Side-chain replacements in a minibinder against a Vibrio Aha1-like protein

The target is the Activator of Hsp90 ATPase homologue 1/2-like C-terminal domain-containing protein from Vibrio.

Target sequence: MSAQRGYAALKLQREFRTDGKTLFEAWTQSTMLSRWFGPQEHDVLTASINAVQGGQYKIVLRSPEGGEISHFGEYVVVDPHVHLVFTWVLANQDCGGCADQDTSTLVTLRFEQLDSKLTRLTLLHEKLPDQKAYERHKFGWSSSLDSLEDILQSISQ

Starting binder: GRVVFRSVPELLLYLYYDFYAEAFNRKEDFLRARGGSGAARREFWAEVREEYERVKARVLERLRALQ

Predicted structure:
């Protein structure tokens, strides 16, 4: 077993005005995820999600520069409405020094329902290889979560 | 580390993410100076978009000059 590798773990915490089930389903149902996933100015072209332990996902985005970006990986833990862990393969444009390296990283989501219409999401992204990957994912996840908040607010009223 | 690109679109995505990640680090200070409203947020990103387009144009000009 090799030692843990990575620059630093990225941690984001956000509260959403929805219940835990709805928030969890926004991440695991392709129809919901397609409405919000990706940083600003990105659109989901396709989303294939099999959210069970060992299941795979692939999400294809249209970038503002006209190209396509694929995000894919495997679910490690799927604990409905509470806990989701999946691998996340980095693309070349996501890091400054990973051209010839294993670029599989790990994302952990915890869903904590604080009230009937308030749920806290904690996102922990580990094994990011360098500062560039960390900063780009901090932006990318933060922007994506802003979109998620907007969609959930529109659904709730 | 070393970055290798297979195409101009791939390079531009790298530039986009690099530029926006750096801009994001300034967002908190920008919004604090303007009260943090939704309008201030939209203004911030509009300014970032304008700056990015200027940088992108310079990068594309340099690439054409190397051909």

All structures and binding effects here are model predictions, and experiments might tell a different story.

1. Y52V is predicted to bind worse than the starting design, which remains the parent (the best design so far, on which each mutant is built). In helix 2 of the binder, Y52 lies against target E65 and hydrogen-bonds to it. Valine is shorter and has no hydroxyl, so it probably gives up both interactions, although the mutant's position on the target is uncertain.

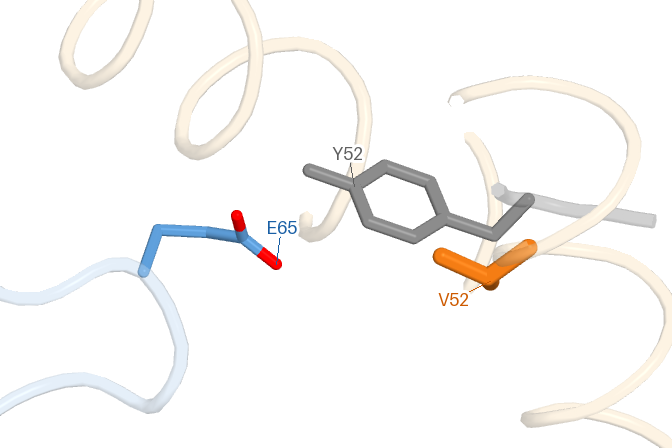
Y52V near target E65, with the old side chain in gray, the new one in orange and the target in blue. In every panel, a dashed line is a polar contact in that particular model; only those that persist from model to model count as bonds in the text.

2. With R49K and Y52Q together, predicted binding is weaker, and neither is kept. In the parent, binder R49 forms a salt bridge with target E41, while Y52 holds target E65. Lysine keeps the charge and glutamine can still hydrogen-bond, yet no reliable complex emerges. Reach and shape may matter here, but the effects of the two replacements cannot be separated.

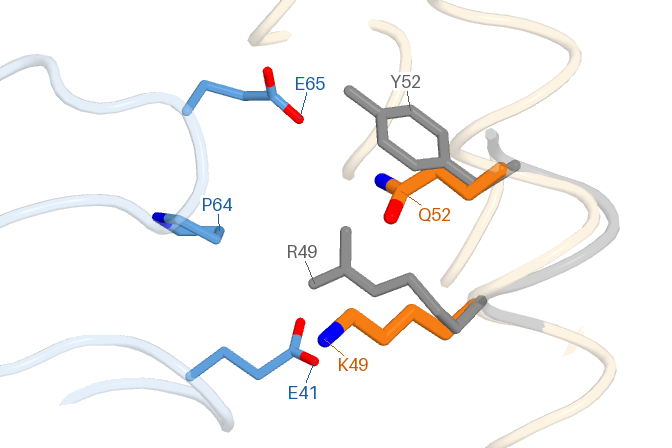
R49K and Y52Q overlaid on the parent's pose, with target E41, P64 and E65.

3. L13Q gives stronger predicted binding and becomes the parent. The leucine in helix 1 rests against target S63 and I69, and glutamine keeps only the I69 contact. Elsewhere, binder Y20 picks up target Q40, and binder A21 loses target E135. A plausible reading is that this partly polar patch suits a polar side chain better than a purely hydrophobic one.

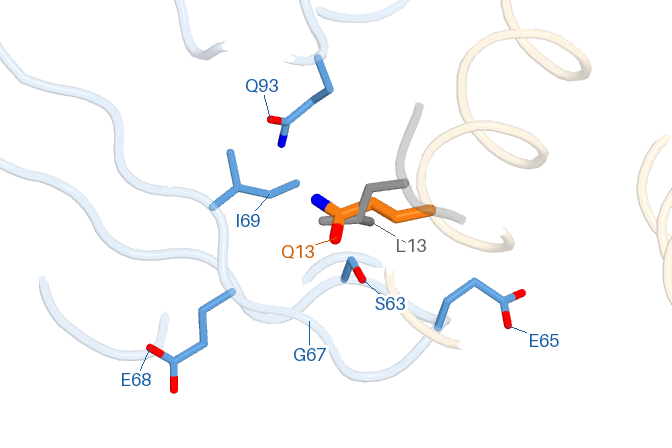
L13Q among target S63, E65, I69 and Q93.

4. D18E leaves predicted binding about the same and is not carried forward. The helix 1 aspartate has a salt bridge to target R136, whereas the longer glutamate only grazes target K132. Binder Y16 and R41 gain contacts with target F139 and D146, respectively, while Y16 loses its hydrogen bond to target E41 and binder Y20 leaves target Q40. The gains and losses may simply cancel.

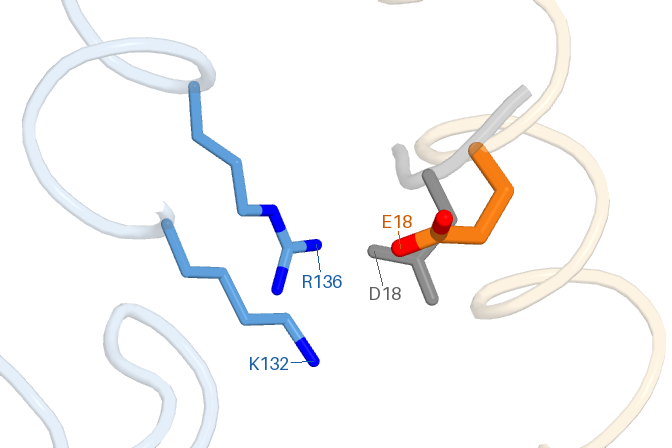
D18E beside target K132 and R136.

5. The double mutant L12V and Y17W is predicted to bind about as well as the parent, which stays. Both sites are in helix 1. Valine keeps leucine's contact with target E65. Tryptophan retains target I69 and R136 and adds P39 and F139, but gives up tyrosine's hydrogen bond to target H42. Among other shifts, binder D18 loses its salt bridge, so the extra aromatic surface may only compensate for lost polar interactions.

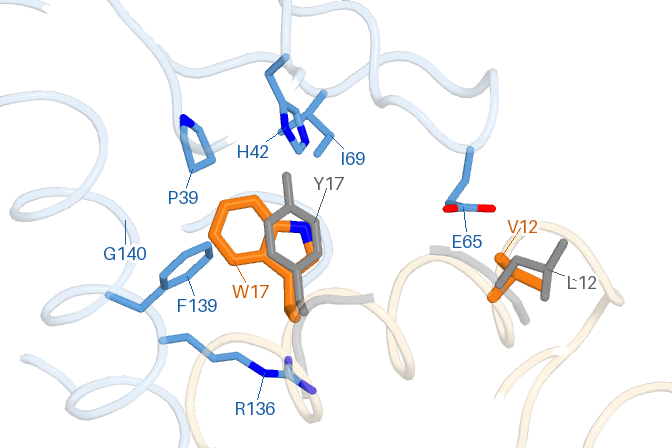
L12V and Y17W with target P39, H42, E65, I69, R136 and F139.

6. Y16D makes predicted binding much weaker and is dropped. In helix 1, Y16 hydrogen-bonds to target E41 and the backbone of Q40, with its ring against target H42 and P64. The mutant cannot be placed with confidence. Aspartate removes the ring and would put a negative charge near E41, and either could be costly.

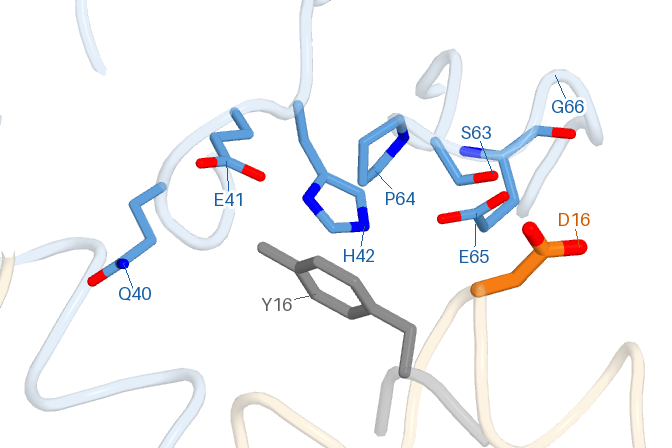
Y16D overlaid on the parent's pose, near target Q40, E41, H42 and P64.

7. Y16V is also predicted to bind much worse, so the tyrosine stays. Valine is uncharged, yet it too yields no dependable complex. Charge repulsion alone therefore cannot explain both results. More likely, the position needs a side chain large enough to reach target H42 and P64, which sit on different loops.

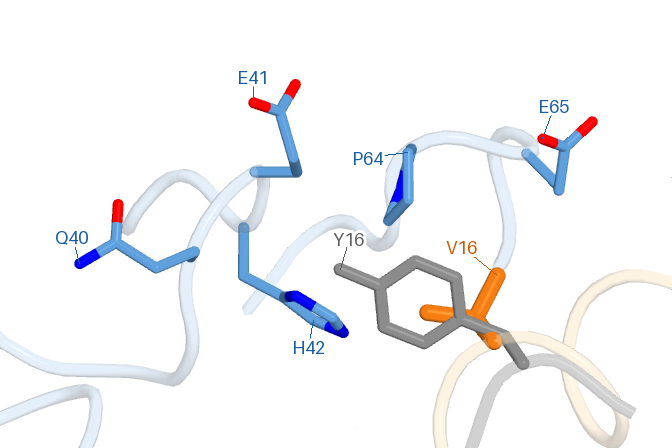
Y16V with target Q40, E41, H42, P64 and E65.

8. Predicted binding is stronger with Q13D, which is carried forward. Glutamine's contact with target I69 gives way to a hydrogen bond from aspartate to target S63, and binder A21 regains target E135. Taken together, leucine, glutamine and aspartate suggest that polarity is worth more at position 13 than hydrophobic contact with I69.

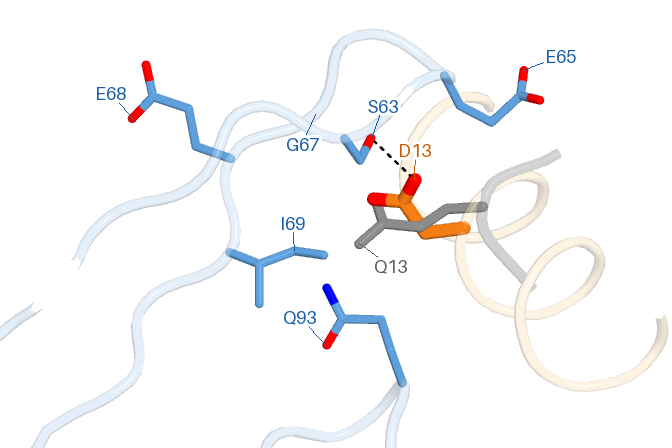
Q13D among target S63, E65, I69 and Q93.

9. R49N is predicted to bind much worse than the parent and is discarded. The helix 2 arginine pairs with target E41, and asparagine is neutral and probably too short to reach it. The mutant has no trustworthy bound structure, so the lost salt bridge is an inferred cause.

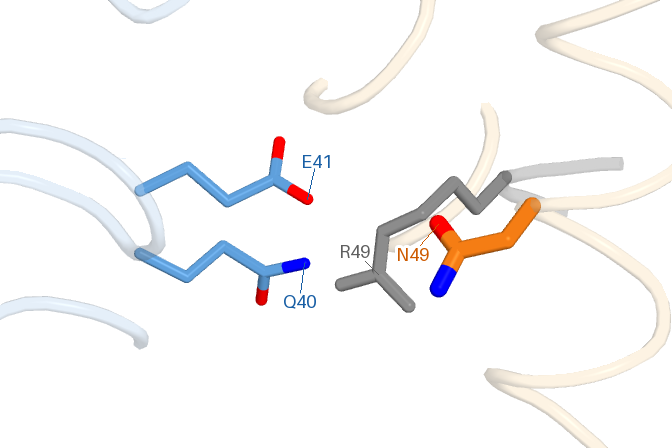
R49N overlaid on the parent's pose, with target Q40 and E41.

10. For Y20F, predicted binding is much weaker, and the parent is unchanged. Binder Y20, in helix 1, sits against target F139, a contact phenylalanine ought to manage too. Even so, removing the hydroxyl leaves the binder without a well-defined placement. The parent's contacts do not explain this result.

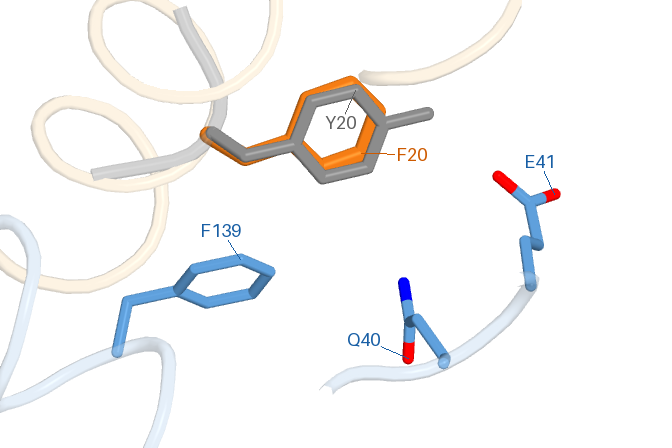
Y20F near target Q40, E41 and F139.

11. Y17R weakens predicted binding and is not kept. Arginine preserves the hydrogen bond to target H42 and the contact with I69, and even adds a salt bridge to target D94. However, the ring's packing against target H42, Q93 and R136 disappears, and binder W45 loses target Q40 and F139. Since tryptophan is tolerated in mutant 5, position 17 seems to prefer an aromatic ring to an extra charge pair.

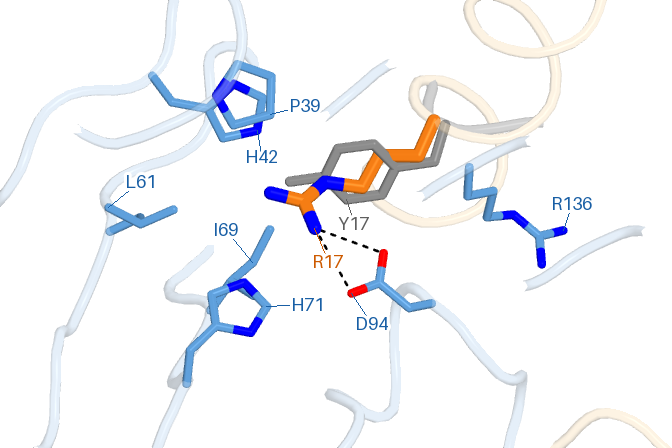
Y17R with target H42, I69, D94 and R136.

12. Combining V3R and P9T gives stronger predicted binding, and both enter the parent. In a binder loop, V3 simply touches target G96, whereas arginine hydrogen-bonds to the backbone of target N92, C95 and G96. Its long side chain, tipped with donors, is well suited to exposed carbonyls. In helix 1, P9 has no consistent target contact, and threonine just brushes target E65, G66 and G67. Neither replacement is tested alone, so the gain belongs to the pair.

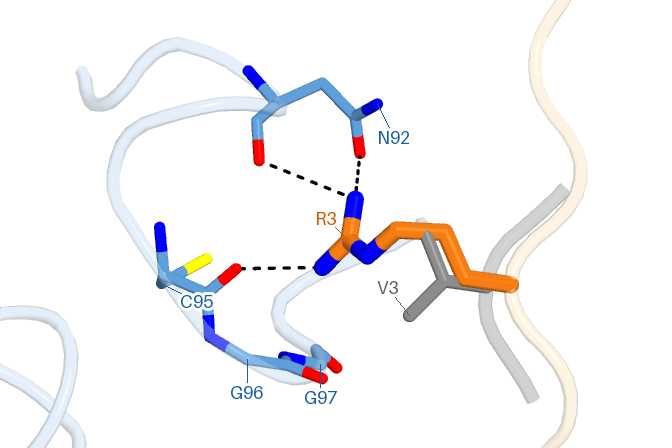
V3R beside target N92, C95, G96 and G97.

13. A21W is predicted to bind much worse, and alanine is retained. Its methyl group, on helix 1, fits against target helix residues E135 and R136. No credible complex is found with tryptophan, probably because the helices approach too closely to admit an indole ring.

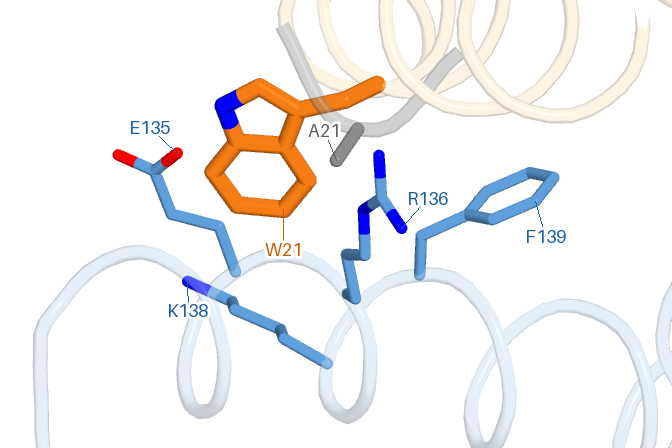
A21W with target E135, R136, K138 and F139.

14. Y14S with D18W gives weaker predicted binding, so the parent stands. In helix 1, Y14 lies against target Q93, K132 and R136, and D18 forms salt bridges with the latter two. Neither new residue keeps a steady contact. Binder K27 gains a salt bridge to target D146, but that apparently cannot make up for releasing this basic patch. Either replacement, or both, could be responsible.

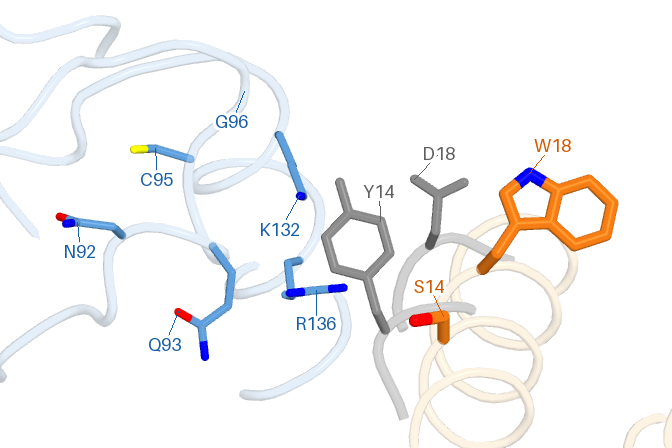
Y14S and D18W near target Q93, K132 and R136.

15. With D18P, predicted binding is much weaker, and the mutant is set aside. Proline cannot replace the salt bridges to target K132 and R136, and the bound arrangement becomes uncertain. The mutants carrying glutamate or tryptophan here also lack those bridges but suffer less, which suggests that proline additionally distorts helix 1.

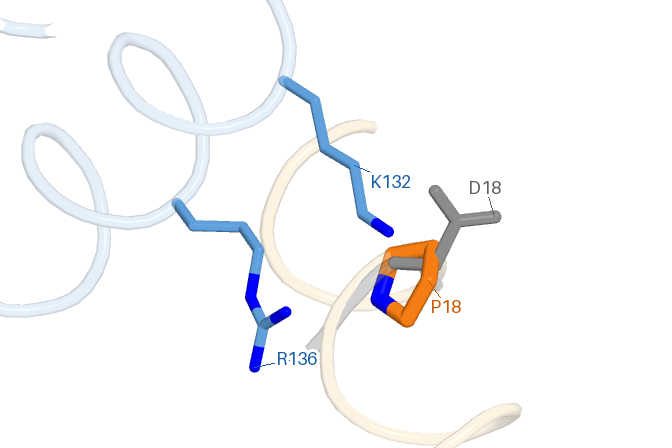
D18P beside target K132 and R136.

16. W45Y is predicted to bind much better and becomes the parent. In helix 2, tryptophan contacts only target F139. Tyrosine instead settles against target Q40, S143 and D146, hydrogen-bonding to S143 and D146. Binder Y16 and Y17 now meet F139, although Y16 loses its hydrogen bonds to target Q40 and E41. The smaller, hydroxyl-bearing ring seems to match this polar site while letting helix 1 cover F139.

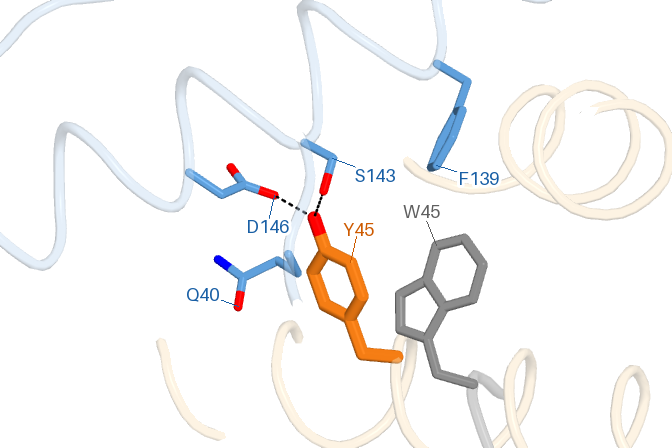
W45Y with target Q40, F139, S143 and D146.

17. K56L makes predicted binding much weaker and is not adopted. The helix 2 lysine runs alongside target E65 and forms a salt bridge with it. Leucine offers hydrophobic bulk without the charge, and the mutant cannot be positioned reliably, so the charge pair is probably important.

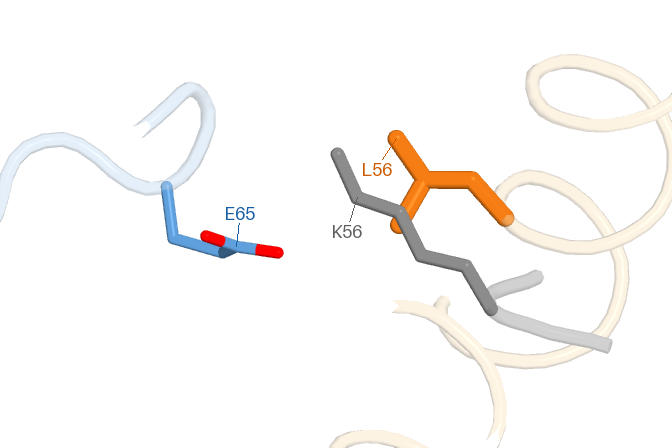
K56L next to target E65.

18. Y52E is predicted to bind much worse, leaving the parent in place. It removes the ring and hydroxyl that engage target E65 and would set one carboxylate beside another. Repulsion is an inference, as the modelled complex is unreliable, but the valine and glutamine mutants also point to a need for tyrosine here.

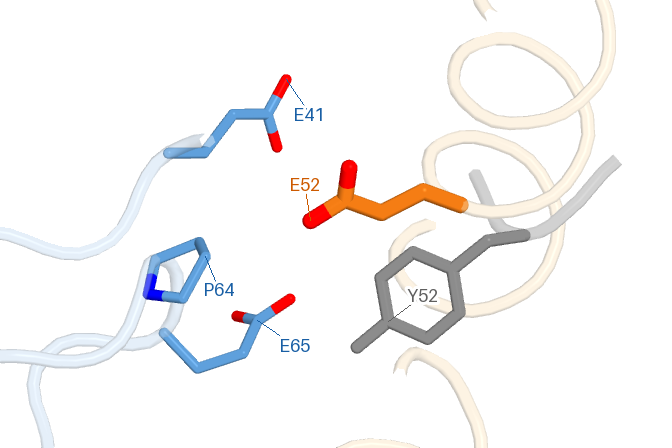
Y52E overlaid on the parent's pose, with target E41, P64 and E65.

19. For L12N plus K56E, predicted binding is much weaker, and neither is kept. Binder L12 and K56 flank target E65 from different helices. Asparagine would reduce the hydrophobic contact, and glutamate would turn a salt bridge into a repulsion. No convincing complex results, and the individual effects are unknown, although K56L suggests that losing the lysine could be enough.

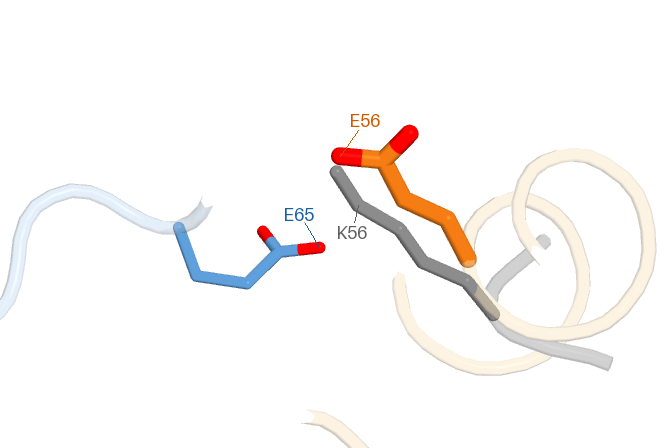
K56E overlaid on the parent's pose, next to target E65.

The best design overall is mutant 16, which carries V3R, P9T, L13D (by way of glutamine) and W45Y. It is predicted to bind much better than the starting design, with a confidently modelled interface.

Final binder: GRRVFRSVTELLDYLYYDFYAEAFNRKEDFLRARGGSGAARREFYAEVREEYERVKARVLERLRALQ

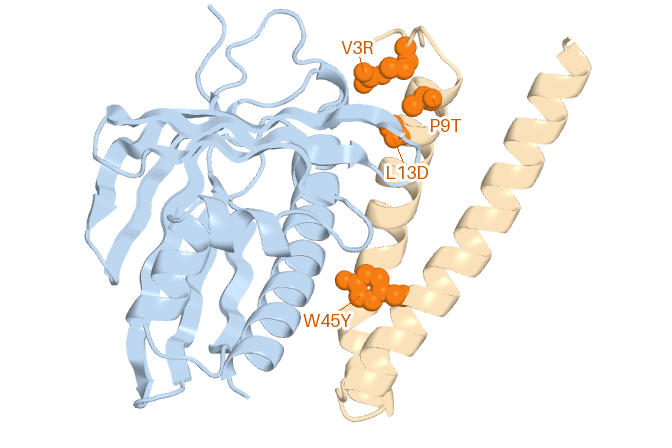
The final complex, with the target in pale blue, the binder in pale orange and the side chains that differ from the start as orange spheres.

The predictions favor an aromatic face on binder helix 1, where Y16, Y17, Y20 and F24 gather around target F139 and Y17 hydrogen-bonds to target H42. Beside these, they favor a small residue at binder position 21, and Y14 and D18 facing target K132 and R136. Hydrogen-bonding side chains suit the polar surroundings: aspartate at 13 for target S63 and, above all, tyrosine at 45 for target S143 and D146. Binder R3 and T9 are favored as a pair, reaching the target's C95 backbone and G66. The target's acidic loops call for arginine at 49 opposite E41, and for tyrosine at 52 and lysine at 56 around E65, with a hydrophobic residue at 12 alongside.

The predictions disfavor small side chains at binder position 16, bulk at 21, proline at 18, and lost positive charge or added negative charge near target E41 and E65. They also caution against assuming that a conservative replacement is safe, as with Y20F, or that a new salt bridge repays the loss of a well-seated ring, as with Y17R.